# Substitutions in a nanobody designed against a putative Acaryochloris plasmid stability protein

## The starting design

The target was a putative plasmid stability protein from Acaryochloris, or possibly one domain of it, and the binder was a nanobody. All structures and outcomes described here were predicted by computation, and none was tested experimentally.

Target sequence: MIILDTNVVSELMKSAPSSQVLNWMRDQDQRDLAVTVITLAEIYCGLGRLPEGRRRANLHRRFETFIDTGFQDRLLSFEPQAAVAYGKLCNTRLQQGLHADAFDMMIVAISQVYCCAMTKGRS

Starting nanobody sequence: QVQLQESGGGLVQAGGSLRLSCAASGSKISLAYMTWYRQAPGKQREWVATMKTSGSVNYASSVEGRFTLSRDNAKNTVYLQMNSLKPEDTAVYYCNLKRFIDEYWGQGTQVTVSS

The predicted pose of the binder on its target:
Amino acid sequence: MIILDTNVVSELMKSAPSSQVLNWMRDQDQRDLAVTVITLAEIYCGLGRLPEGRRRANLHRRFETFIDTGFQDRLLSFEPQAAVAYGKLCNTRLQQGLHADAFDMMIVAISQVYCCAMTKGRS
Amino acid sequence: QVQLQESGGGLVQAGGSLRLSCAASGSKISLAYMTWYRQAPGKQREWVATMKTSGSVNYASSVEGRFTLSRDNAKNTVYLQMNSLKPEDTAVYYCNLKRFIDEYWGQGTQVTVSS
């Protein structure tokens, strides 16, 4: 199972996504793809920063369509097991002197619970 | 492979009704978002209504209360019931099927509302 990162999802939301991303997506078995609720939160936050209007409404509809028709059963939640994994990940990175974004660490923690690979840029 | 065929357009007097149909092949409408758009001459394409996979429907404010989007999964067909038609509803109406990263369009059906 491959978790799509926020960058891949954001690219697919564009009116004209890159052919490289589209071709990669079409080469995958849709059943092997997953998205975390953390990515949903990031996308909704980004949509809320856009001015109200036709463009925001269209992007919102594209996003909801993409999620509902592609990932209904493969939206991965941040459950207690992921919270435990997050705590370990956070302390490991602090001991290594690394800065880490909280949302990135939550996605990694979810991926560890589900034993998932991640798309380019996080795994 | 996926094909959408609209029908039911025509000429109607203001205040009248029409029922548009969109028959799909090559994809199940129950697994997709089914949308109607319309485009009047010289204007941008306008969103009219969308049915989600759950069967719930959202409408543009300009048509809410007058238009009803429904589906028949056994016939793989969506219907747009258009009541209380106005001259401003005159347009080519397009059926759209969106699933995952793929999107498909019908060729459109003309609706003309005379005053």

Residues are numbered sequentially along each chain, without an antibody numbering scheme. In the starting model, the nanobody's CDR3 loop set Phe100 against target Met25, Gln30, Phe66, Gly70 and Phe71, with a backbone hydrogen bond to target Thr69. Its neighbour Ile101 packed against target Leu12, Met25, Arg26 and Phe66, while Asp102 formed a salt bridge with that arginine.

Tyr33 in CDR1 lay across a target helix at Thr65, Asp68 and Thr69, hydrogen-bonding to the aspartate. Lys98 in CDR3 also rested on target Thr65, and Lys52 in CDR2 paired with target Glu64. Framework residues Gln44 and Trp47 met target Arg54 and Arg61, respectively.

Each mutant was built on and compared with the working design, meaning the best design up to that point. All substitutions were in the nanobody.

## The rim around target Thr69

Glycine in place of Ala32 (CDR1) and alanine in place of Arg99 (CDR3) probably left the nanobody binding about as tightly as before. Both positions only grazed target Thr69, with either the old or the new residues, so there seemed to be little to lose by shortening them. The starting design was retained.

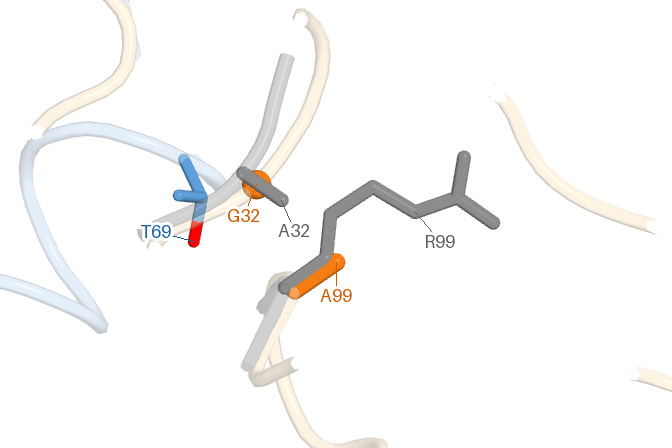
Ala99 and Gly32 beside target Thr69, with old side chains in gray, new ones in orange and target residues in blue. These views use one predicted model apiece and draw its polar contacts as dashes; the text goes by what most predictions agree on, which may be fewer bonds.

Arginine in place of Leu31 (CDR1), together with lysine in place of Arg99, was predicted to yield a tighter binder. Both positions still only brushed target Thr69, and Lys99 added a faint contact with target Gln30. These marginal contacts did not explain the gain. The mutant became the working design.

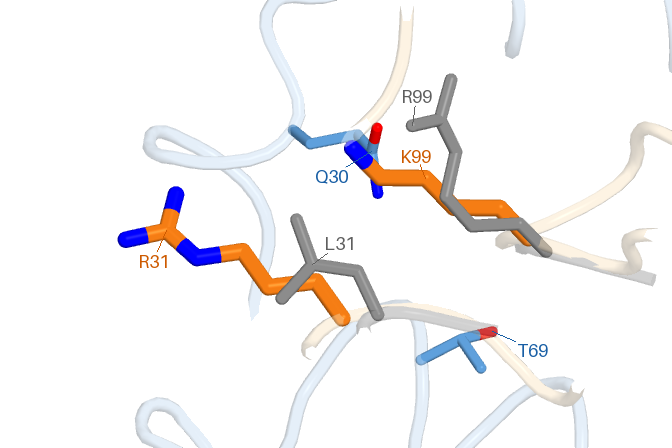
Arg31 and Lys99 with target Gln30 and Thr69.

## The helix face at target Asp68 and the adjoining hydrophobic patch

For asparagine in place of Tyr33 and tyrosine in place of Thr53 (CDR2), the predicted outcome was much looser binding. The mutant could not be placed reliably on the target and was discarded. Asparagine may have been too short to cover the helix and reach target Asp68, or a bulky ring may have crowded target Thr69, where Thr53 had packed.

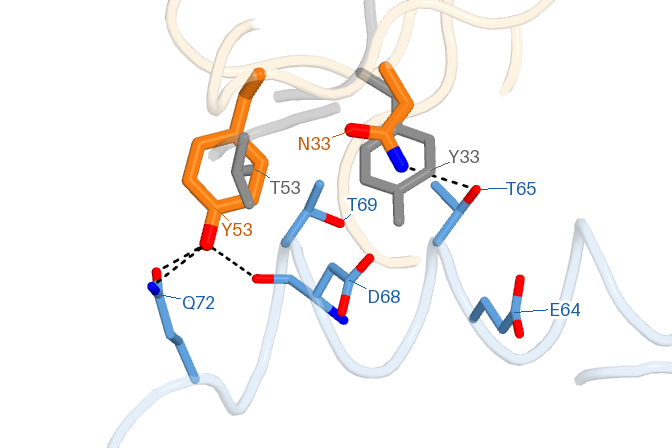
Asn33 and Tyr53 with target Glu64, Thr65, Asp68, Thr69 and Gln72.

In all likelihood, histidine in place of Arg31 and lysine in place of Tyr33 weakened binding greatly. No dependable complex emerged, and the pair was dropped. Lysine could in principle pair with target Asp68, but it lacks the flat surface that tyrosine had laid on the helix. The loss of Arg31 may also have mattered.

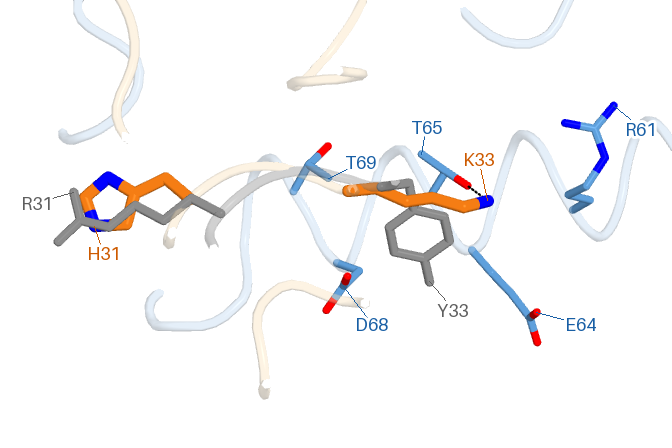
Lys33 and His31 with target Arg61, Glu64, Thr65, Asp68 and Thr69.

Arginine in place of Tyr33, with valine in place of Ile101, gave a binder predicted to match the working design. Arg33 preserved the packing along the helix, hydrogen-bonded to target Thr65 and formed a salt bridge with target Asp68, which Thr53 now also engaged. Val101 kept target Leu12 and Phe66, trading Met25 and Arg26 for Leu22. Arginine's planar, hydrogen-bonding tip plausibly stood in for the tyrosine ring, while valine kept its site hydrophobic. Neither was carried forward.

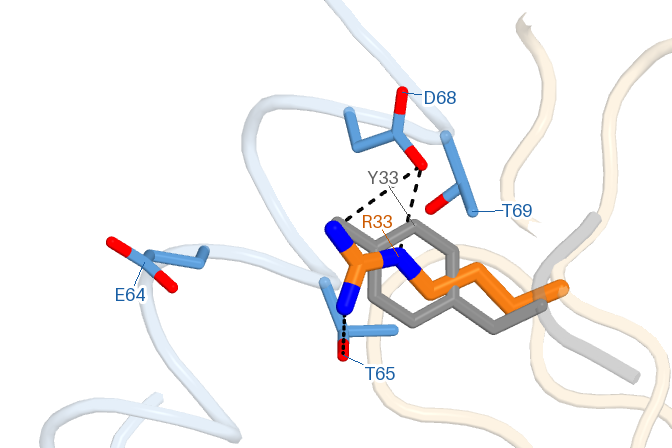
Arg33 with target Glu64, Thr65, Asp68 and Thr69.

With leucine in place of Tyr33 and glutamine in place of Ile101, the nanobody was expected to bind far less tightly. Its position on the target became uncertain, and the mutant was set aside. Leucine could not hydrogen-bond to target Asp68, and glutamine brought a polar amide to the greasy surface of target Leu12 and Phe66. Either could have been responsible.

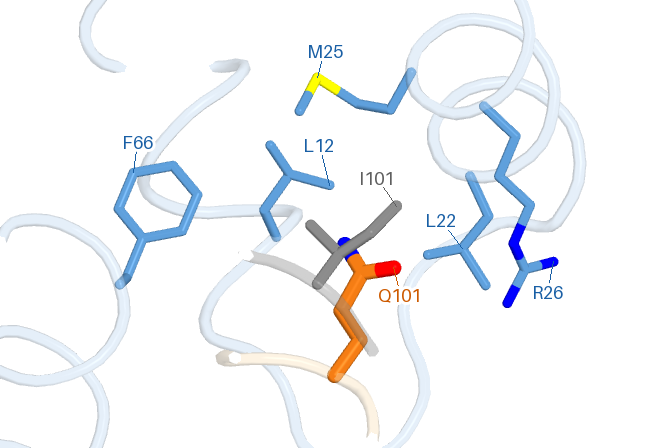
Gln101 with target Leu12, Leu22, Met25, Arg26 and Phe66.

Glutamate in place of Arg31 and lysine in place of Tyr33 probably made binding much weaker. Again no convincing arrangement was found, and the working design stood. Both mutants containing Lys33 had also lost Arg31, so the loss of tyrosine's packing could not be separated from the change of charge at position 31.

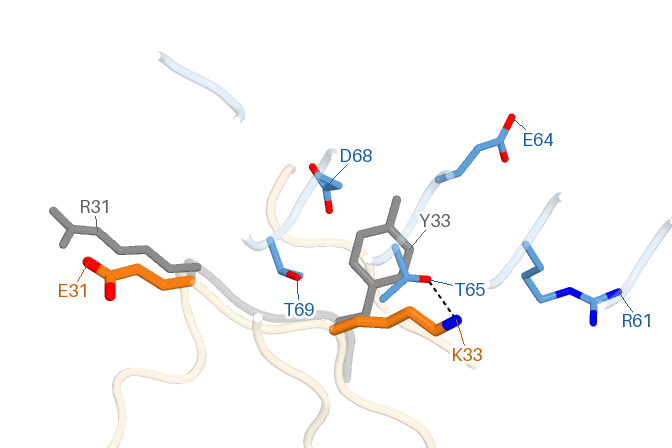
Lys33 and Glu31 with target Arg61, Glu64, Thr65, Asp68 and Thr69.

## The CDR3 loop and its surroundings

Glycine in place of Phe100 and proline in place of Ile101 yielded a far looser binder in the prediction. The model gave no trustworthy binding mode, and the pair was rejected. Glycine removed the side chain that had covered target Phe66, Phe71 and their neighbours. Proline, which restricts the backbone, may also have distorted the loop.

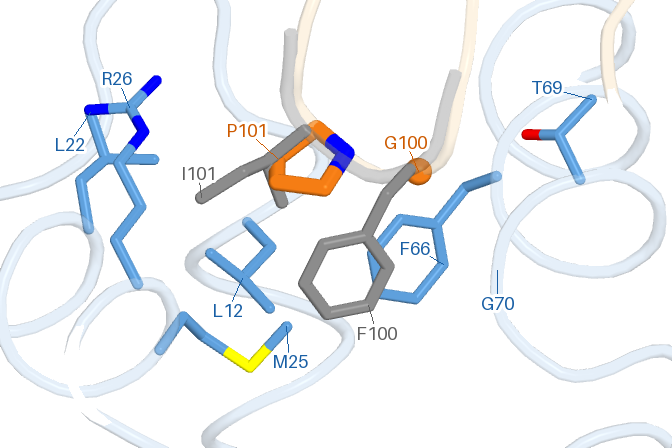
Gly100 and Pro101 with target Leu12, Leu22, Met25, Arg26, Phe66, Thr69 and Gly70.

The mutant with glutamate in place of Lys98 and tyrosine in place of Asp102 was likely on par with the working design. Glu98 still packed on target Thr65 and gained a salt bridge with target Arg61. Tyr102 exchanged the salt bridge to target Arg26 for packing, and Ile101 lost touch with that arginine. Gains and losses may have cancelled, and neither substitution was kept.

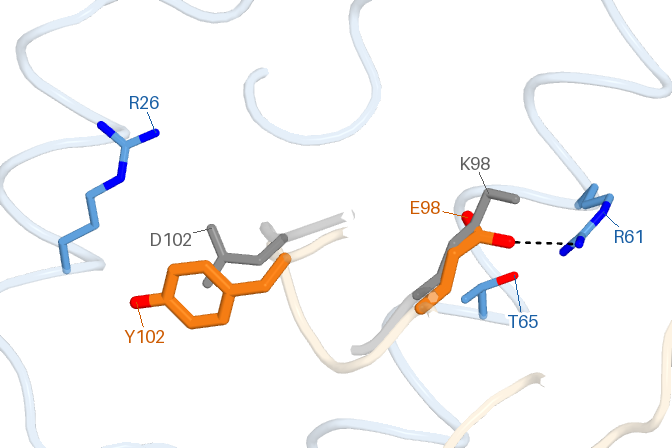
Glu98 and Tyr102 with target Arg26, Arg61 and Thr65.

Valine in place of Ile29 (CDR1) and methionine in place of Phe100 probably made binding much tighter. Position 29 had no stable target contact with either residue. Met100 kept the backbone hydrogen bond to target Thr69 and the packing on target Gln30, Phe66, Gly70 and Phe71, but no longer reached target Met25 or Leu33. Ile101 lost its contact with target Arg26. Flexible methionine may have fitted the patch more easily than a rigid ring, although an indirect effect of Val29 could not be excluded. This mutant became the working design.

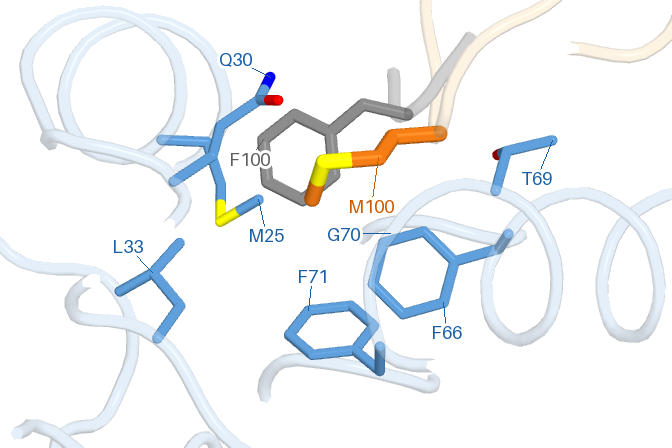
Met100 with target Met25, Gln30, Leu33, Phe66, Thr69, Gly70 and Phe71.

Leucine in place of Tyr33 and alanine in place of Asp102, applied to this design, gave a binder predicted to be looser. Leu33 packed only on target Thr65, losing Asp68 and Thr69, and Ala102 gave up the salt bridge with target Arg26. A new backbone hydrogen bond between Thr53 and target Asp68 apparently did not compensate. The mutant was not kept.

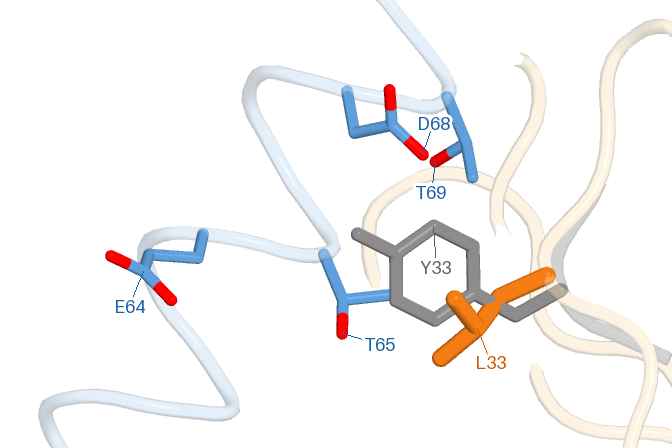
Leu33 with target Glu64, Thr65, Asp68 and Thr69.

For alanine in place of Lys98 and glycine in place of Asp102, the computed outcome was much weaker binding. No well-defined complex was obtained, and the working design was unchanged. The side chains that had met target Thr65 and Arg26 were removed together, and glycine may additionally have made CDR3 too mobile.

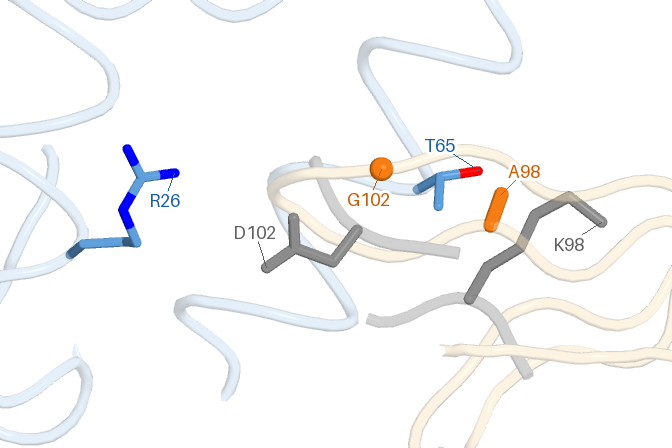
Ala98 and Gly102 with target Arg26 and Thr65.

Glutamine in place of Thr50 (CDR2) and tyrosine in place of Asp102 probably tightened binding. Neither residue at position 50 held a lasting target contact, and Tyr102 replaced the salt bridge with light contacts to target Met25, Arg26 and Gln30. The contacts offered no clear reason for the improvement, but the salt bridge was evidently dispensable here. Both substitutions entered the working design.

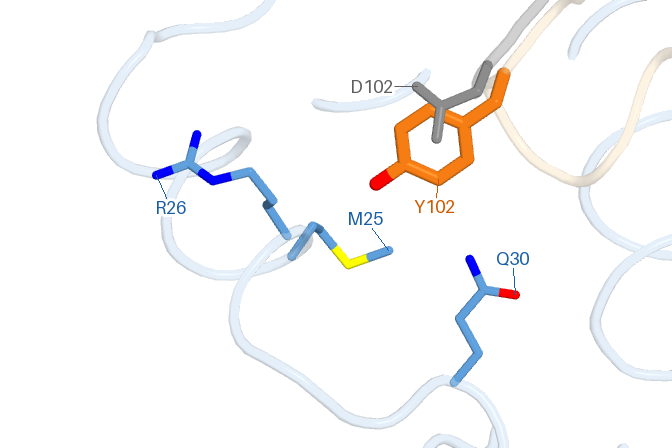
Tyr102 with target Met25, Arg26 and Gln30.

## Contacts of CDR1 and CDR3 from target Arg62 to Asp73

Lysine in place of Arg31 and arginine in place of Lys98 were predicted to yield a much looser binder. In the working design, Arg31 by now formed a salt bridge with target Asp73, whereas Lys31 merely skimmed target Thr69. Arg98 still packed on target Thr65 but brought its positive charge close to target Arg62. Although both substitutions conserved charge, they seemed to remove an attraction and add a repulsion. They were discarded.

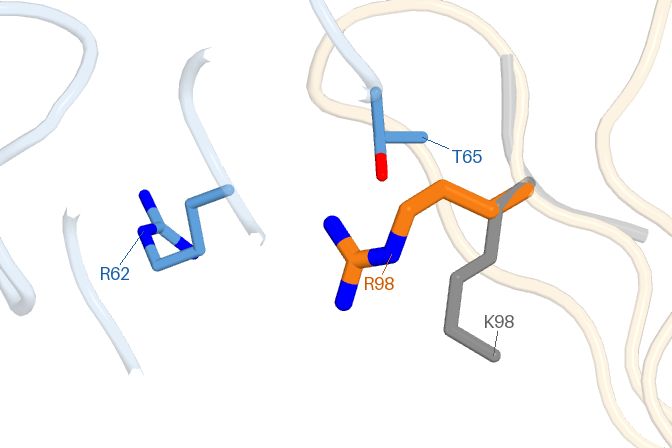
Arg98 with target Arg62 and Thr65.

With alanine in place of Arg31 and glycine in place of Ala32, binding was again expected to be far weaker. The salt bridge to target Asp73 disappeared, and target Thr69 lost both the packing of Thr53 and a hydrogen bond from Lys99 to its backbone. Gly32 had been tolerated in an earlier mutant, which suggested that losing Arg31 was the larger cost. The working design was retained.

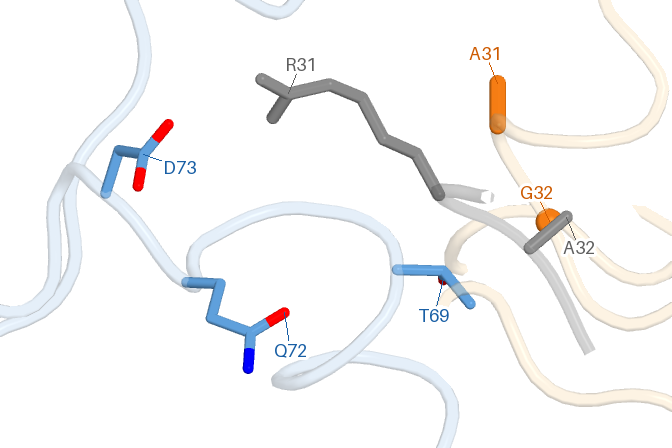
Ala31 and Gly32 with target Thr69, Gln72 and Asp73.

Asparagine in place of Tyr33 and threonine in place of Ile101 probably loosened binding greatly. The mutant found no credible position on the target and was dropped. Besides shortening the side chain facing target Asp68, it put a hydroxyl group where isoleucine had packed on target Leu12 and Phe66, a setting likely to disfavor polar groups.

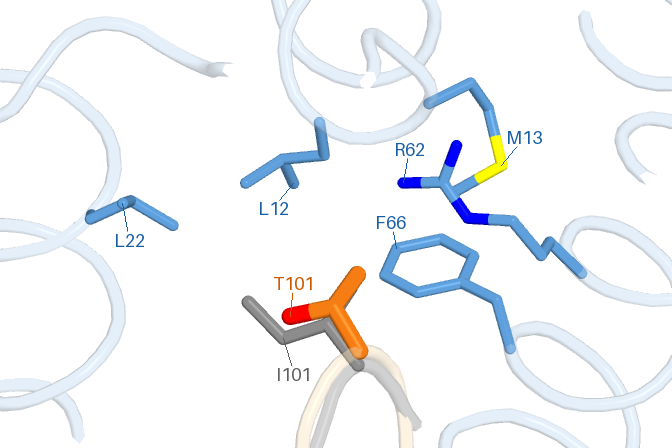
Thr101 with target Leu12, Met13, Leu22, Arg62 and Phe66.

Aspartate in place of Ala32 and glutamate in place of Lys98 produced a binder predicted to be roughly equivalent to the working design. Position 32 remained barely in reach of target Thr69, and Glu98 packed on target Thr65 as lysine had. Position 98 thus seemed able to carry either charge. The pair was not adopted.

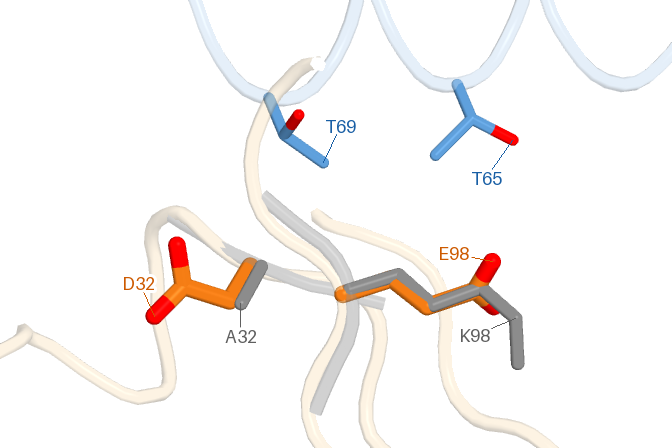
Glu98 and Asp32 with target Thr65 and Thr69.

For arginine in place of Lys99 and phenylalanine in place of Met100, both restoring starting residues, the likely outcome was much looser binding. Arg99 hydrogen-bonded to target Gln30 instead of the backbone of target Thr69. Phe100 kept methionine's contacts and regained target Met25, so broader contact did not ensure a better prediction. The result agreed with the earlier gains involving Lys99 and Met100, without separating their contributions. The mutant was rejected.

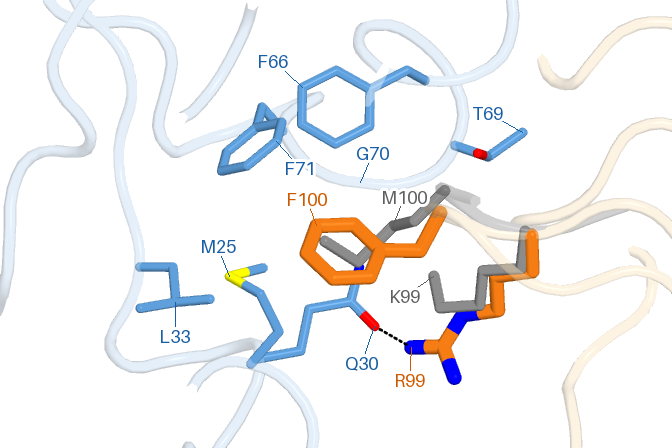
Phe100 and Arg99 with target Met25, Gln30, Leu33, Phe66, Thr69, Gly70 and Phe71.

## The final design and the preferences of the target

The best design carried Val29, Arg31, Gln50, Lys99, Met100 and Tyr102. It was predicted to bind far more tightly than the starting design, and its interface was modelled with moderate confidence.

Final nanobody sequence: QVQLQESGGGLVQAGGSLRLSCAASGSKVSRAYMTWYRQAPGKQREWVAQMKTSGSVNYASSVEGRFTLSRDNAKNTVYLQMNSLKPEDTAVYYCNLKKMIYEYWGQGTQVTVSS

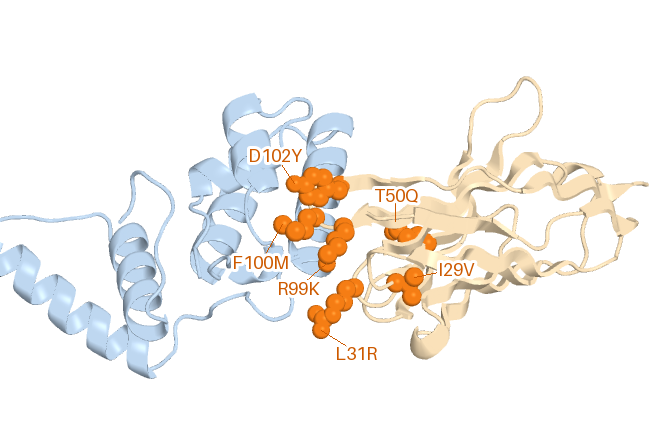
The final complex, with the target in pale blue, the nanobody in pale orange and side chains that differ from the start as orange spheres.

Because substitutions came in pairs, the preferences at individual positions remain inferences. At the hydrophobic patch around target Leu12, Phe66 and Phe71, the predictions favored methionine at nanobody position 100, with its backbone bonded to target Thr69, and a branched aliphatic residue at 101, either isoleucine or valine. Mutants with glycine at 100, or with proline or a polar residue at 101, fared poorly.

Along the target helix, they favored tyrosine or arginine at nanobody position 33, each able to cover target Thr65 and Thr69 while bonding to Asp68. Every mutant with asparagine, leucine or lysine there was predicted to bind less tightly. Nanobody Thr53 supported this face, Arg31 paired with target Asp73, and Lys99 reached the backbone of target Thr69. At 31 and 99, the predictions argued against treating lysine and arginine as interchangeable.

At nanobody position 98, they favored lysine or glutamate against target Thr65, and disfavored mutants with alanine or with an arginine approaching target Arg62. Position 102 accepted aspartate or tyrosine, whereas mutants with alanine or glycine there lost ground. Position 32 appeared permissive, and any benefit from Val29 or Gln50 would probably have been indirect.